# Mutations at a nanobody interface with a PqqD family chaperone

The target is a lasso peptide biosynthesis PqqD family chaperone from Pseudomonas.

Target sequence: MSEITLSTHLSRVPDLIATEMDGDLVMMSIEKGQYFGIGGIGSRVWTLLETPMSIADLARIILQEYEVDEVTCQADLLTFAQDLLDHGVVRAS

Starting nanobody, numbered sequentially along the chain: QVQLQESGGGLVQAGGSLRLSCAASGSDEEFDSMGWYRQAPGKQREFVAISKKWMRDYAGSVKGRFTISRDNAKNTVYLQMNSLEPEDTAVYYCNVDLDGTEYWGQGTQVTVSA

This is the structural model for those sequences.
Amino acid sequence: MSEITLSTHLSRVPDLIATEMDGDLVMMSIEKGQYFGIGGIGSRVWTLLETPMSIADLARIILQEYEVDEVTCQADLLTFAQDLLDHGVVRAS
Amino acid sequence: QVQLQESGGGLVQAGGSLRLSCAASGSDEEFDSMGWYRQAPGKQREFVAISKKWMRDYAGSVKGRFTISRDNAKNTVYLQMNSLEPEDTAVYYCNVDLDGTEYWGQGTQVTVSA
């Protein structure tokens, strides 16, 4: 089962191609034939994932940098992490 | 009760543009996602685009031609459709999600003529 939690670590899949478009970071999953954009706080999260990090550590950094509610931030991060996993651009450990 | 009002469909020549709108009412909360699906005659309904808090997804068939955007103050999602092709002809449905519950619009017809 691949349910993720705050203790789950995320790392980028290597050799991803990404392009900035209209303020979003745009990537394509070659295997799925879809493309998607990352924006807002998600762009900062993606930058932080240049180094593997737990979701809890990501949340801690985001809470220091943005005025957001902790419970909402954690929930949004878990949702975002699952979306990244589903697109095949990160791995969980 | 969440209600969706779609608009912006119509008849357009190939190469043209249309902008669809879907206004959601009945909730004070920000929707978790707002997006669009379409169904051509004789085909299954297919995903077009969706706007989430930090992510926007598009079907491969509309890459670079369609842009989804959202106005959270009005709970309204838009689909800008450029470089339309006859294959884009379909009924376009608004879809929103709030707290795990999906809501669907009644659909708006888009017809692209050669």
């Amino acid at each position: 089962m691949s349910e993720i939690t705050l203790s789950t670590h995320l790392s980028r899949v290597p050799d991803l191609i990404a392009t900035e478009m209209d303020g979003d970071l745009v990537m394509m999953s070659i295997e799925k034939g879809q493309y998607f954009g990352i924006g807002g706080i998600g762009s900062r999260v993606w930058t932080l994932l240049e180094t593997p990090m737990s979701i809890a550590d990501l949340a801690r950094i985001i809470l220091q940098e943005y005025e957001v509610d902790e419970v909402t931030c954690q929930a949004d991060l878990l949702t975002f992490a699952q979306d990244l996993l589903d697109h095949g651009v990160v791995r969980a450990s | 009760q969440v209600q969706l009002q779609e608009s912006g469909g119509g008849l357009v020549q190939a190469g043209g543009s249309l902008r669809l709108s879907c206004a959601a009412s009945g909730s004070d909360e920000e929707f978790d996602s707002m997006g669009w699906y379409r169904q051509a005659p004789g085909k299954q309904r297919e995903f077009v685009a969706i706007s989430k808090k930090w992510m926007r997804d598009y079907a491969g068939s509309v890459k670079g031609r369609f842009t989804i955007s959202r106005d959270n103050a009005k709970n309204t999602v838009y689909l800008q459709m450029n470089s339309l092709e006859p294959e884009d002809t379909a009924v376009y449905y608004c879809n929103v999600d709030l707290d795990g519950t999906e809501y669907w619009g009644q659909g708006t017809q888009v017809t692209v003529s050669a």

All structures and outcomes here come from computed predictions, and none reflects a measured affinity.

## CDR2 along the target's strand and helix

Trial 1 puts asparagine in place of Asp57 and isoleucine in place of Tyr58 in the binder's CDR2. Asp57 hydrogen-bonds to target His87, while Tyr58 rests against target Tyr35 and forms a backbone hydrogen bond with it. Scoring suggests essentially unchanged binding, so the starting design remains the baseline. Asn57 keeps the His87 bond, adds one to target Gln34 and touches Phe36, while Ile58 preserves both kinds of contact with Tyr35. The added contacts bring no evident net gain.

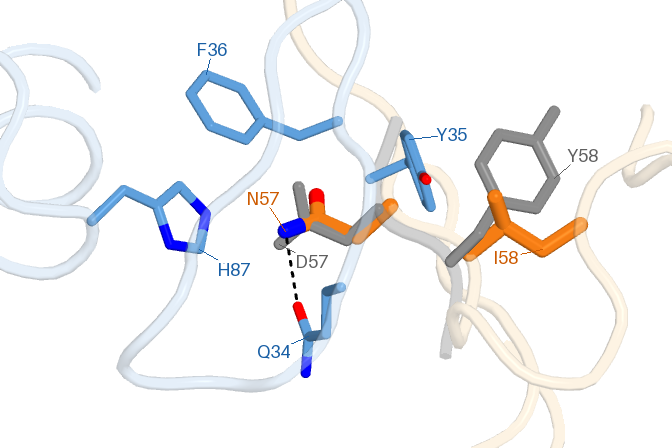
Asparagine in place of Asp57 and isoleucine in place of Tyr58, with old side chains gray, new ones orange, and target Gln34, Tyr35, Phe36 and His87 blue. Here and below, any dashes link polar atoms that lie close in one sampled model; a bond that most other predictions lack is treated as absent in the text.

Trial 2 places tyrosine at both Lys53 and Arg56, which form salt bridges with target Asp76 and Asp24, respectively. A large impairment of binding is probable, and the pair is dropped. The variant cannot be reliably placed on the target. Losing positive charge opposite these aspartates is a plausible cause, though neither mutation is tested alone.

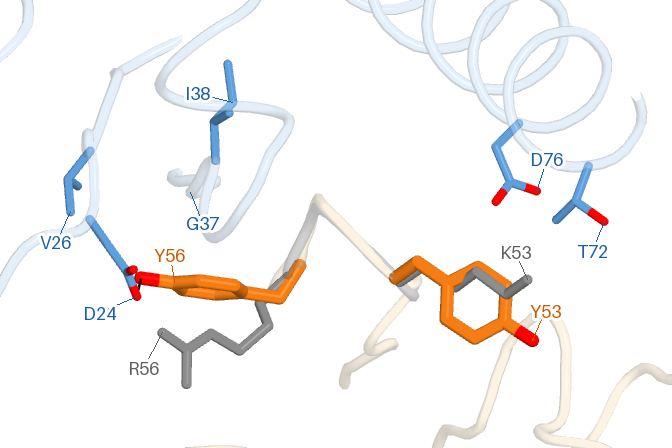
Tyrosine in place of Lys53 and Arg56, with target Asp24, Gly37 and Asp76.

Trial 3 introduces threonine in place of Met55, asparagine in place of Arg56 and isoleucine in place of Tyr58. Met55 lies against target Phe36, Phe80, Asp83 and Leu84, Arg56 pairs with Asp24, and Tyr58 rests on Tyr35. The predicted effect on binding is strongly favorable, and this design becomes the baseline. Thr55 retains both phenylalanine contacts and hydrogen-bonds to Asp83, so its methyl and hydroxyl groups seem to suit a partly greasy, partly polar site. Asn56 gives up the salt bridge but keeps the backbone bond to target Gly37 and fits against it. Ile58 holds Tyr35 through the backbone alone. This trial cannot apportion the gain.

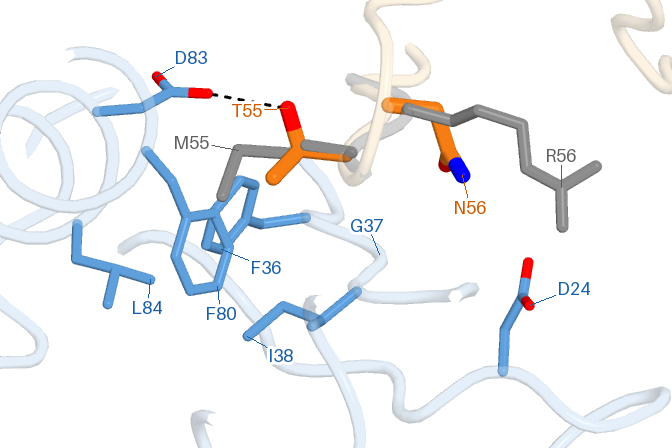
Threonine in place of Met55 and asparagine in place of Arg56, with target Asp24, Phe36, Gly37, Phe80 and Asp83.

Trial 4 uses arginine in place of Asn56, proline in place of Asp57 and tyrosine in place of Ile58. Asn56 and Ile58 make backbone bonds to the target strand, and Asp57 hydrogen-bonds to target His87. The prediction is sharply reduced binding, so the baseline stays. Arg56 recovers the Asp24 salt bridge and Tyr58 again leans on Tyr35, while Pro57 touches Phe36 and His87 without a hydrogen bond. That lost bond or proline's rigid backbone may contribute, and the restored contacts apparently do not compensate.

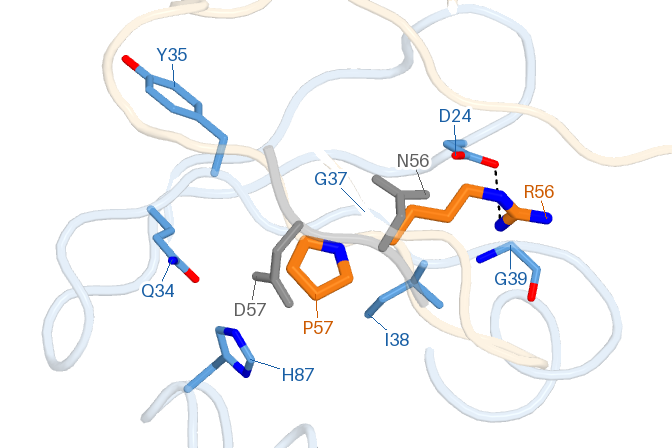
Arginine in place of Asn56 and proline in place of Asp57, with target Asp24, Gly37 and His87.

## The surface around target His87 and Tyr35

Trial 5 tests leucine in place of Asp57, which bonds to target His87 but also sits near the like charge of target Asp83. Scoring suggests poorer binding, and the mutation is not kept. Leu57 lies against Phe36 and His87, and binder Asn56 gains a hydrogen bond to Asp24. Leucine removes the repulsion but cannot bond to the histidine, which implies that this polar link is worth more than the added hydrophobic contact.

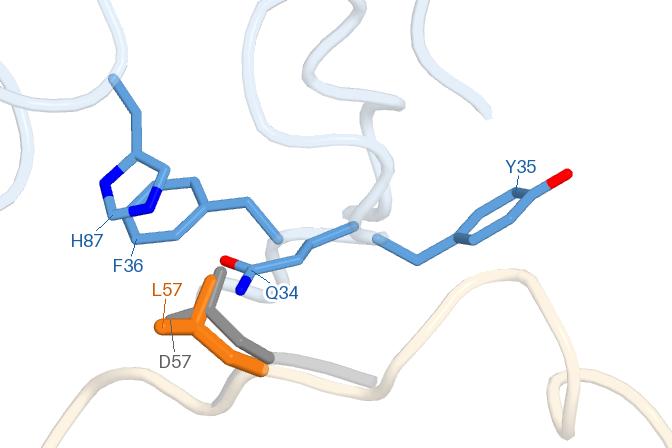
Leucine in place of Asp57, with target Gln34, Tyr35, Phe36 and His87.

Trial 6 puts tyrosine in place of Ile58, whose contact is a backbone bond to target Tyr35. Binding is probably much impaired, and Ile58 stays. No dependable bound arrangement emerges. This isolated reversal suggests that isoleucine contributes to the gain in trial 3, perhaps because β-branched residues favor an extended backbone. The contacts do not explain the effect, and it seems to depend on context, since the starting design accommodates tyrosine.

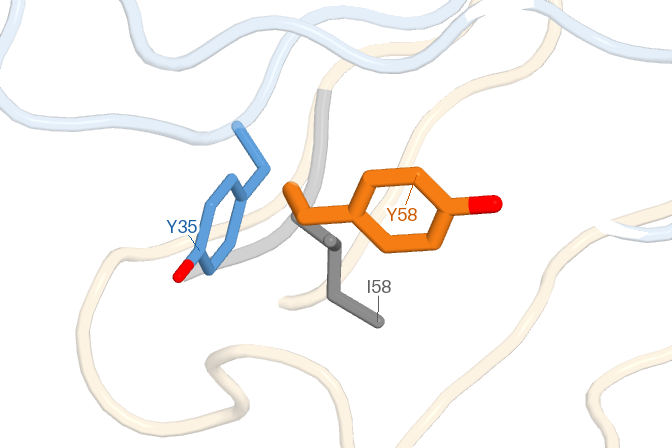
Tyrosine in place of Ile58, with target Tyr35.

Trial 7 combines asparagine in place of Thr55 with tyrosine in place of Asp57. Thr55 touches target Phe36 and Phe80 and bonds to Asp83, while Asp57 bonds to His87. The computed effect is strongly unfavorable, leaving the baseline unchanged. Asn55 keeps the Asp83 bond but loses Phe36. Tyr57 contacts Phe36, Asp83 and His87 and hydrogen-bonds to Asp83 instead of the histidine, and binder Lys52 also settles against Asp83. The extra contact there may be a poor exchange for the threonine's fit and the His87 bond.

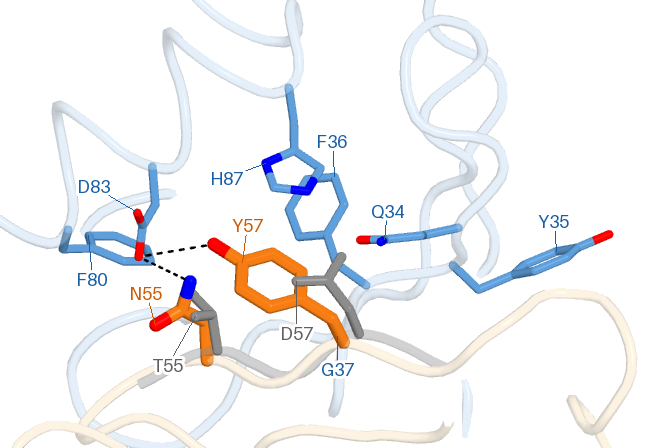
Asparagine in place of Thr55 and tyrosine in place of Asp57, with target Phe36, Phe80, Asp83 and His87.

## Target Asp83 and the neighboring hydrophobic patch

Trial 8 introduces threonine in place of Lys52 and serine in place of Ile58. Lys52 forms a salt bridge with target Asp83, and Ile58 pairs with the Tyr35 backbone. The prediction is greatly reduced binding, and neither mutation is retained. The model finds no convincing placement for the variant. Threonine cannot supply the charge, and serine may support the extended backbone less well, so either could be responsible.

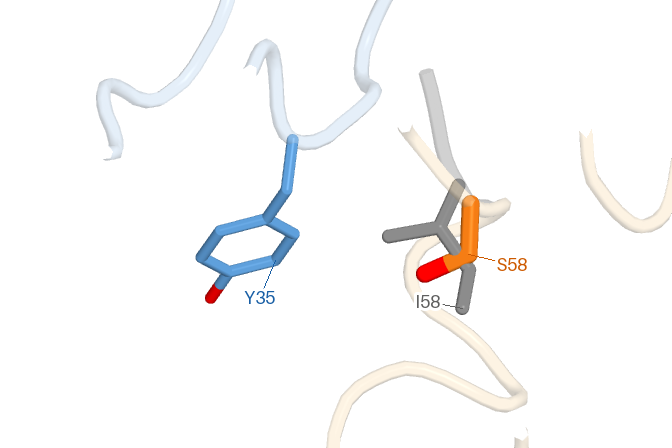
Serine in place of Ile58, with the variant laid onto the baseline pose beside target Tyr35.

Trial 9 puts arginine in place of Lys52, the salt-bridge partner of target Asp83. Scoring suggests better binding, and Arg52 joins the baseline. It preserves the salt bridge and also lies against the aspartate. The broad guanidinium group probably engages this exposed helical residue more fully than lysine's amine does.

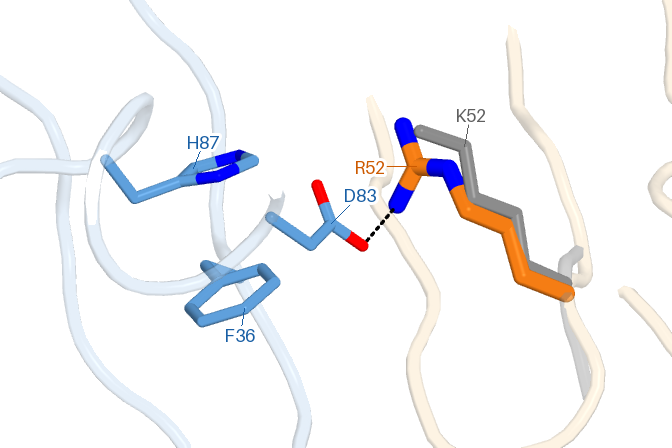
Arginine in place of Lys52, with target Phe36, Asp83 and His87.

Trial 10 tests tyrosine in place of Thr55, which sits against target Phe36 and Phe80 and bonds to Asp83. A large impairment is the probable result, so threonine stays. The bound position becomes uncertain. A site that accepts threonine or flexible methionine may lack room for a rigid ring.

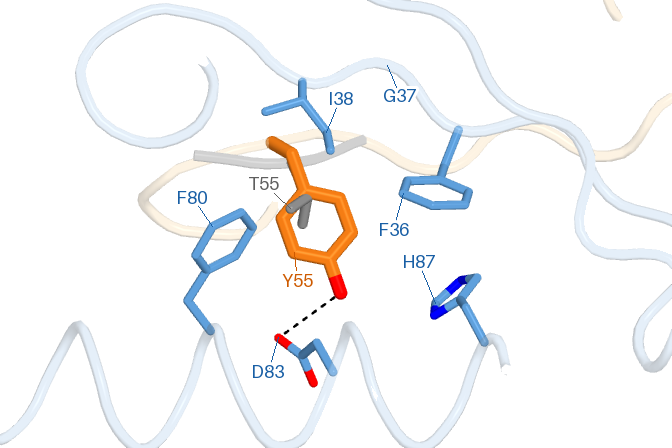
Tyrosine in place of Thr55, with target Phe36, Phe80 and Asp83.

Trial 11 pairs phenylalanine in place of Trp54 with tyrosine in place of Ile58. Trp54 spans target Ile41, Gly42, Asp76, Leu77 and Phe80 and makes a backbone bond to Gly39, while Ile58 bonds to Tyr35. The predicted effect is strongly unfavorable, and both mutations are discarded. No reliable complex is obtained. Tyr58 alone has a similar effect in trial 6, so this result says little about phenylalanine.

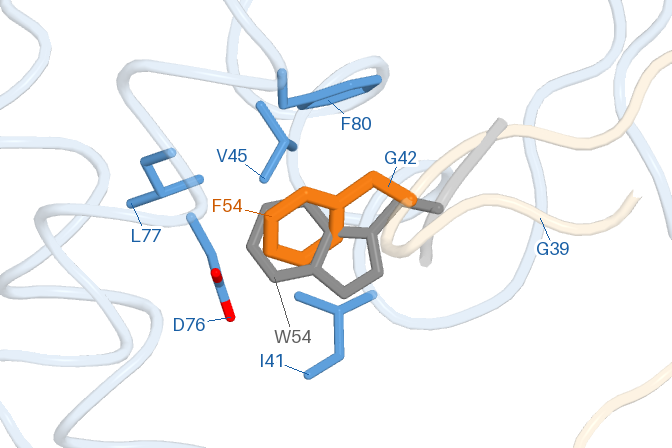
Phenylalanine in place of Trp54, with target Gly39, Ile41, Gly42, Asp76, Leu77 and Phe80.

## The target strand from Gly33 to Gly37

Trial 12 uses leucine in place of Asn56, glycine in place of Asp57 and leucine in place of Ile58. The outer residues pair with the backbone of target Gly37 and Tyr35, and Asp57 touches Phe36 and bonds to His87. The prediction is markedly reduced binding, so the baseline holds. Both leucines keep their backbone bonds, but Gly57 merely grazes Tyr35. Binder Arg52 loses its close fit against Asp83, and binder Gly60 loses its backbone bond to target Gly33. These losses suggest a loosened loop, possibly through glycine's flexibility.

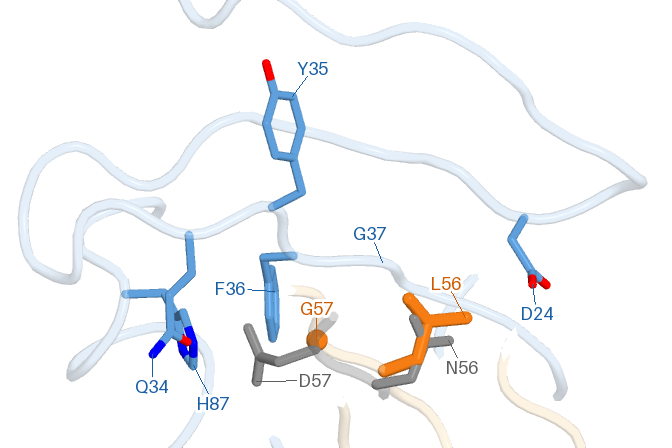
Leucine in place of Asn56 and glycine in place of Asp57, with target Tyr35, Phe36, Gly37 and His87.

Trial 13 introduces asparagine in place of Asp57 and leucine in place of Ala59. Asp57 contacts target Phe36 and His87, whereas Ala59 only brushes Gly33 and Gln34. Scoring suggests better binding, and both mutations enter the baseline. Asn57 hydrogen-bonds to Gln34 as well as His87 and stays against Phe36, while Leu59 remains peripheral. A neutral amide plausibly suits a site near target Asp83. However, Asn57 also appears in trial 1 without a net gain, so a role for Leu59 cannot be excluded.

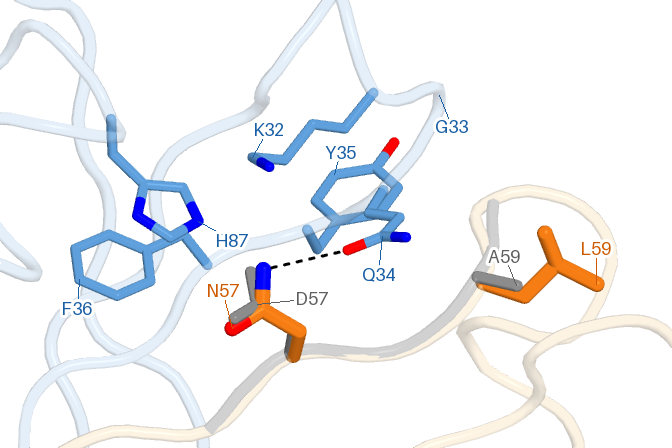
Asparagine in place of Asp57 and leucine in place of Ala59, with target Gly33, Gln34, Phe36 and His87.

## Binder residues facing target Phe80

Trial 14 puts arginine in place of Thr55, which touches target Phe36 and Phe80 and bonds to Asp83. Binding is probably severely impaired, and the mutation is dropped. The variant has no well-defined position on the target. Although Asp83 is nearby, a long, charged side chain likely fits poorly beside the phenylalanines.

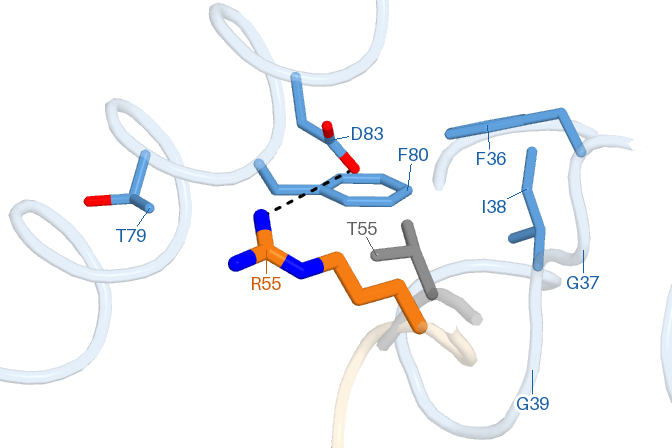
Arginine in place of Thr55, with target Phe36, Phe80 and Asp83.

Trial 15 combines phenylalanine in place of Trp54 with serine in place of Asn57. Trp54 covers the patch that includes target Ile41, Leu77 and Phe80, and Asn57 bonds to Gln34 and His87. The computed effect is unfavorable, so the baseline is retained. Phe54 keeps most of the tryptophan's contacts but no longer reaches Leu77, and Ser57 makes only glancing contact, without hydrogen bonds. Both side chains appear too small, though their separate costs are unknown.

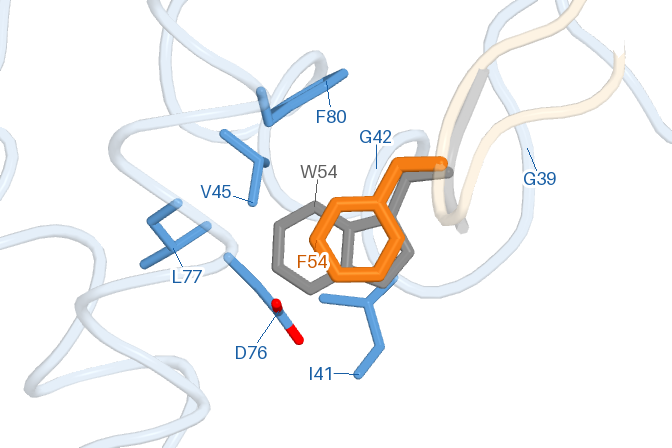
Phenylalanine in place of Trp54, with target Ile41, Gly42, Asp76, Leu77 and Phe80.

Trial 16 uses tyrosine in place of Thr55, histidine in place of Ile58 and threonine in place of Leu59. Thr55 meets target Phe36, Phe80 and Asp83, Ile58 pairs with Tyr35, and Leu59 skims Gly33 and Gln34. The prediction is greatly reduced binding, and none is carried forward. The complex cannot be modelled with confidence. Tyr55 alone does the same in trial 10 and could account for this result.

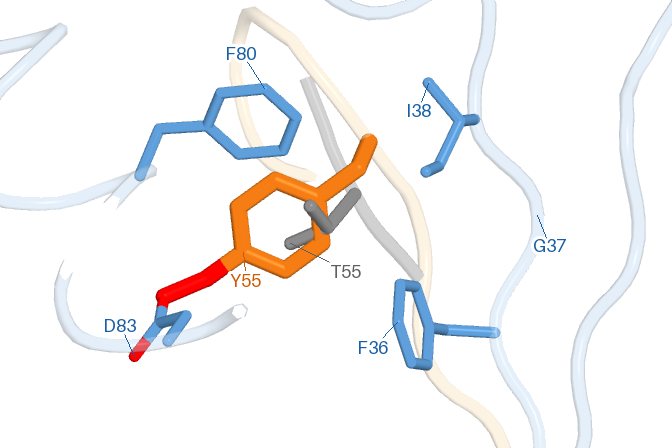
Tyrosine in place of Thr55, with target Phe36, Phe80 and Asp83.

Trial 17 places lysine at Trp54 and asparagine at Ile58. Trp54 occupies the target's hydrophobic patch, and Ile58 bonds to the backbone of target Tyr35. Scoring suggests far poorer binding, and the baseline stands. No trustworthy pose results. Lysine likely cannot replace the broad indole surface against Ile41, Leu77 and Phe80, and losing isoleucine may add to the cost.

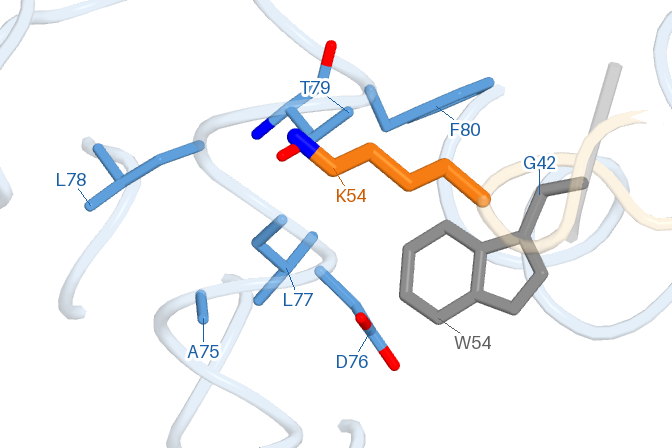
Lysine in place of Trp54, with the variant laid onto the baseline pose near target Gly42, Asp76, Leu77 and Phe80.

## The resulting interface

The best design comes from trial 13 and carries Arg52, Thr55, Asn56, Asn57, Ile58 and Leu59. It is predicted to bind far better than the starting nanobody, with a confidently modelled interface.

Final sequence: QVQLQESGGGLVQAGGSLRLSCAASGSDEEFDSMGWYRQAPGKQREFVAISRKWTNNILGSVKGRFTISRDNAKNTVYLQMNSLEPEDTAVYYCNVDLDGTEYWGQGTQVTVSA

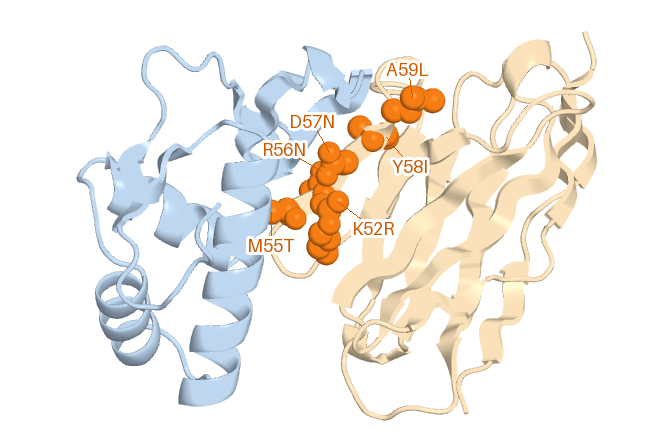
The whole final complex, with the target pale blue, the binder pale orange and side chains that differ from the start as orange spheres.

The predictions favor a CDR2 that pairs with the target strand while presenting side chains to the adjacent helices. Binder residues 54, 56, 58 and 60 make backbone bonds to target Gly39, Gly37, Tyr35 and Gly33, respectively. Framework Phe47 adds contact with target Gln34, and framework Lys63 with Met21 and Tyr35.

On the helical side, the favored design has positive charges at 52 and 53, opposite target Asp83 and Asp76, with arginine preferred at 52. Position 54 appears to need a large aromatic group, with tryptophan reaching Ile41, Leu77 and Phe80. Position 55 suits a compact threonine that touches Phe36 and Phe80 while bonding to Asp83. Along the strand, the predictions favor asparagine at 56, where the Asp24 salt bridge is dispensable, a side chain at 57 that hydrogen-bonds to His87, and isoleucine at 58. The role of Leu59 is unresolved.

The clearest changes to avoid, each predicted to weaken binding on its own, are tyrosine or arginine at 55, leucine at 57, and a return to tyrosine at 58 once Thr55 and Asn56 are present. Replacing Trp54 or removing the charge at 52 or 53 is also disfavored, although that evidence comes only from combined mutations.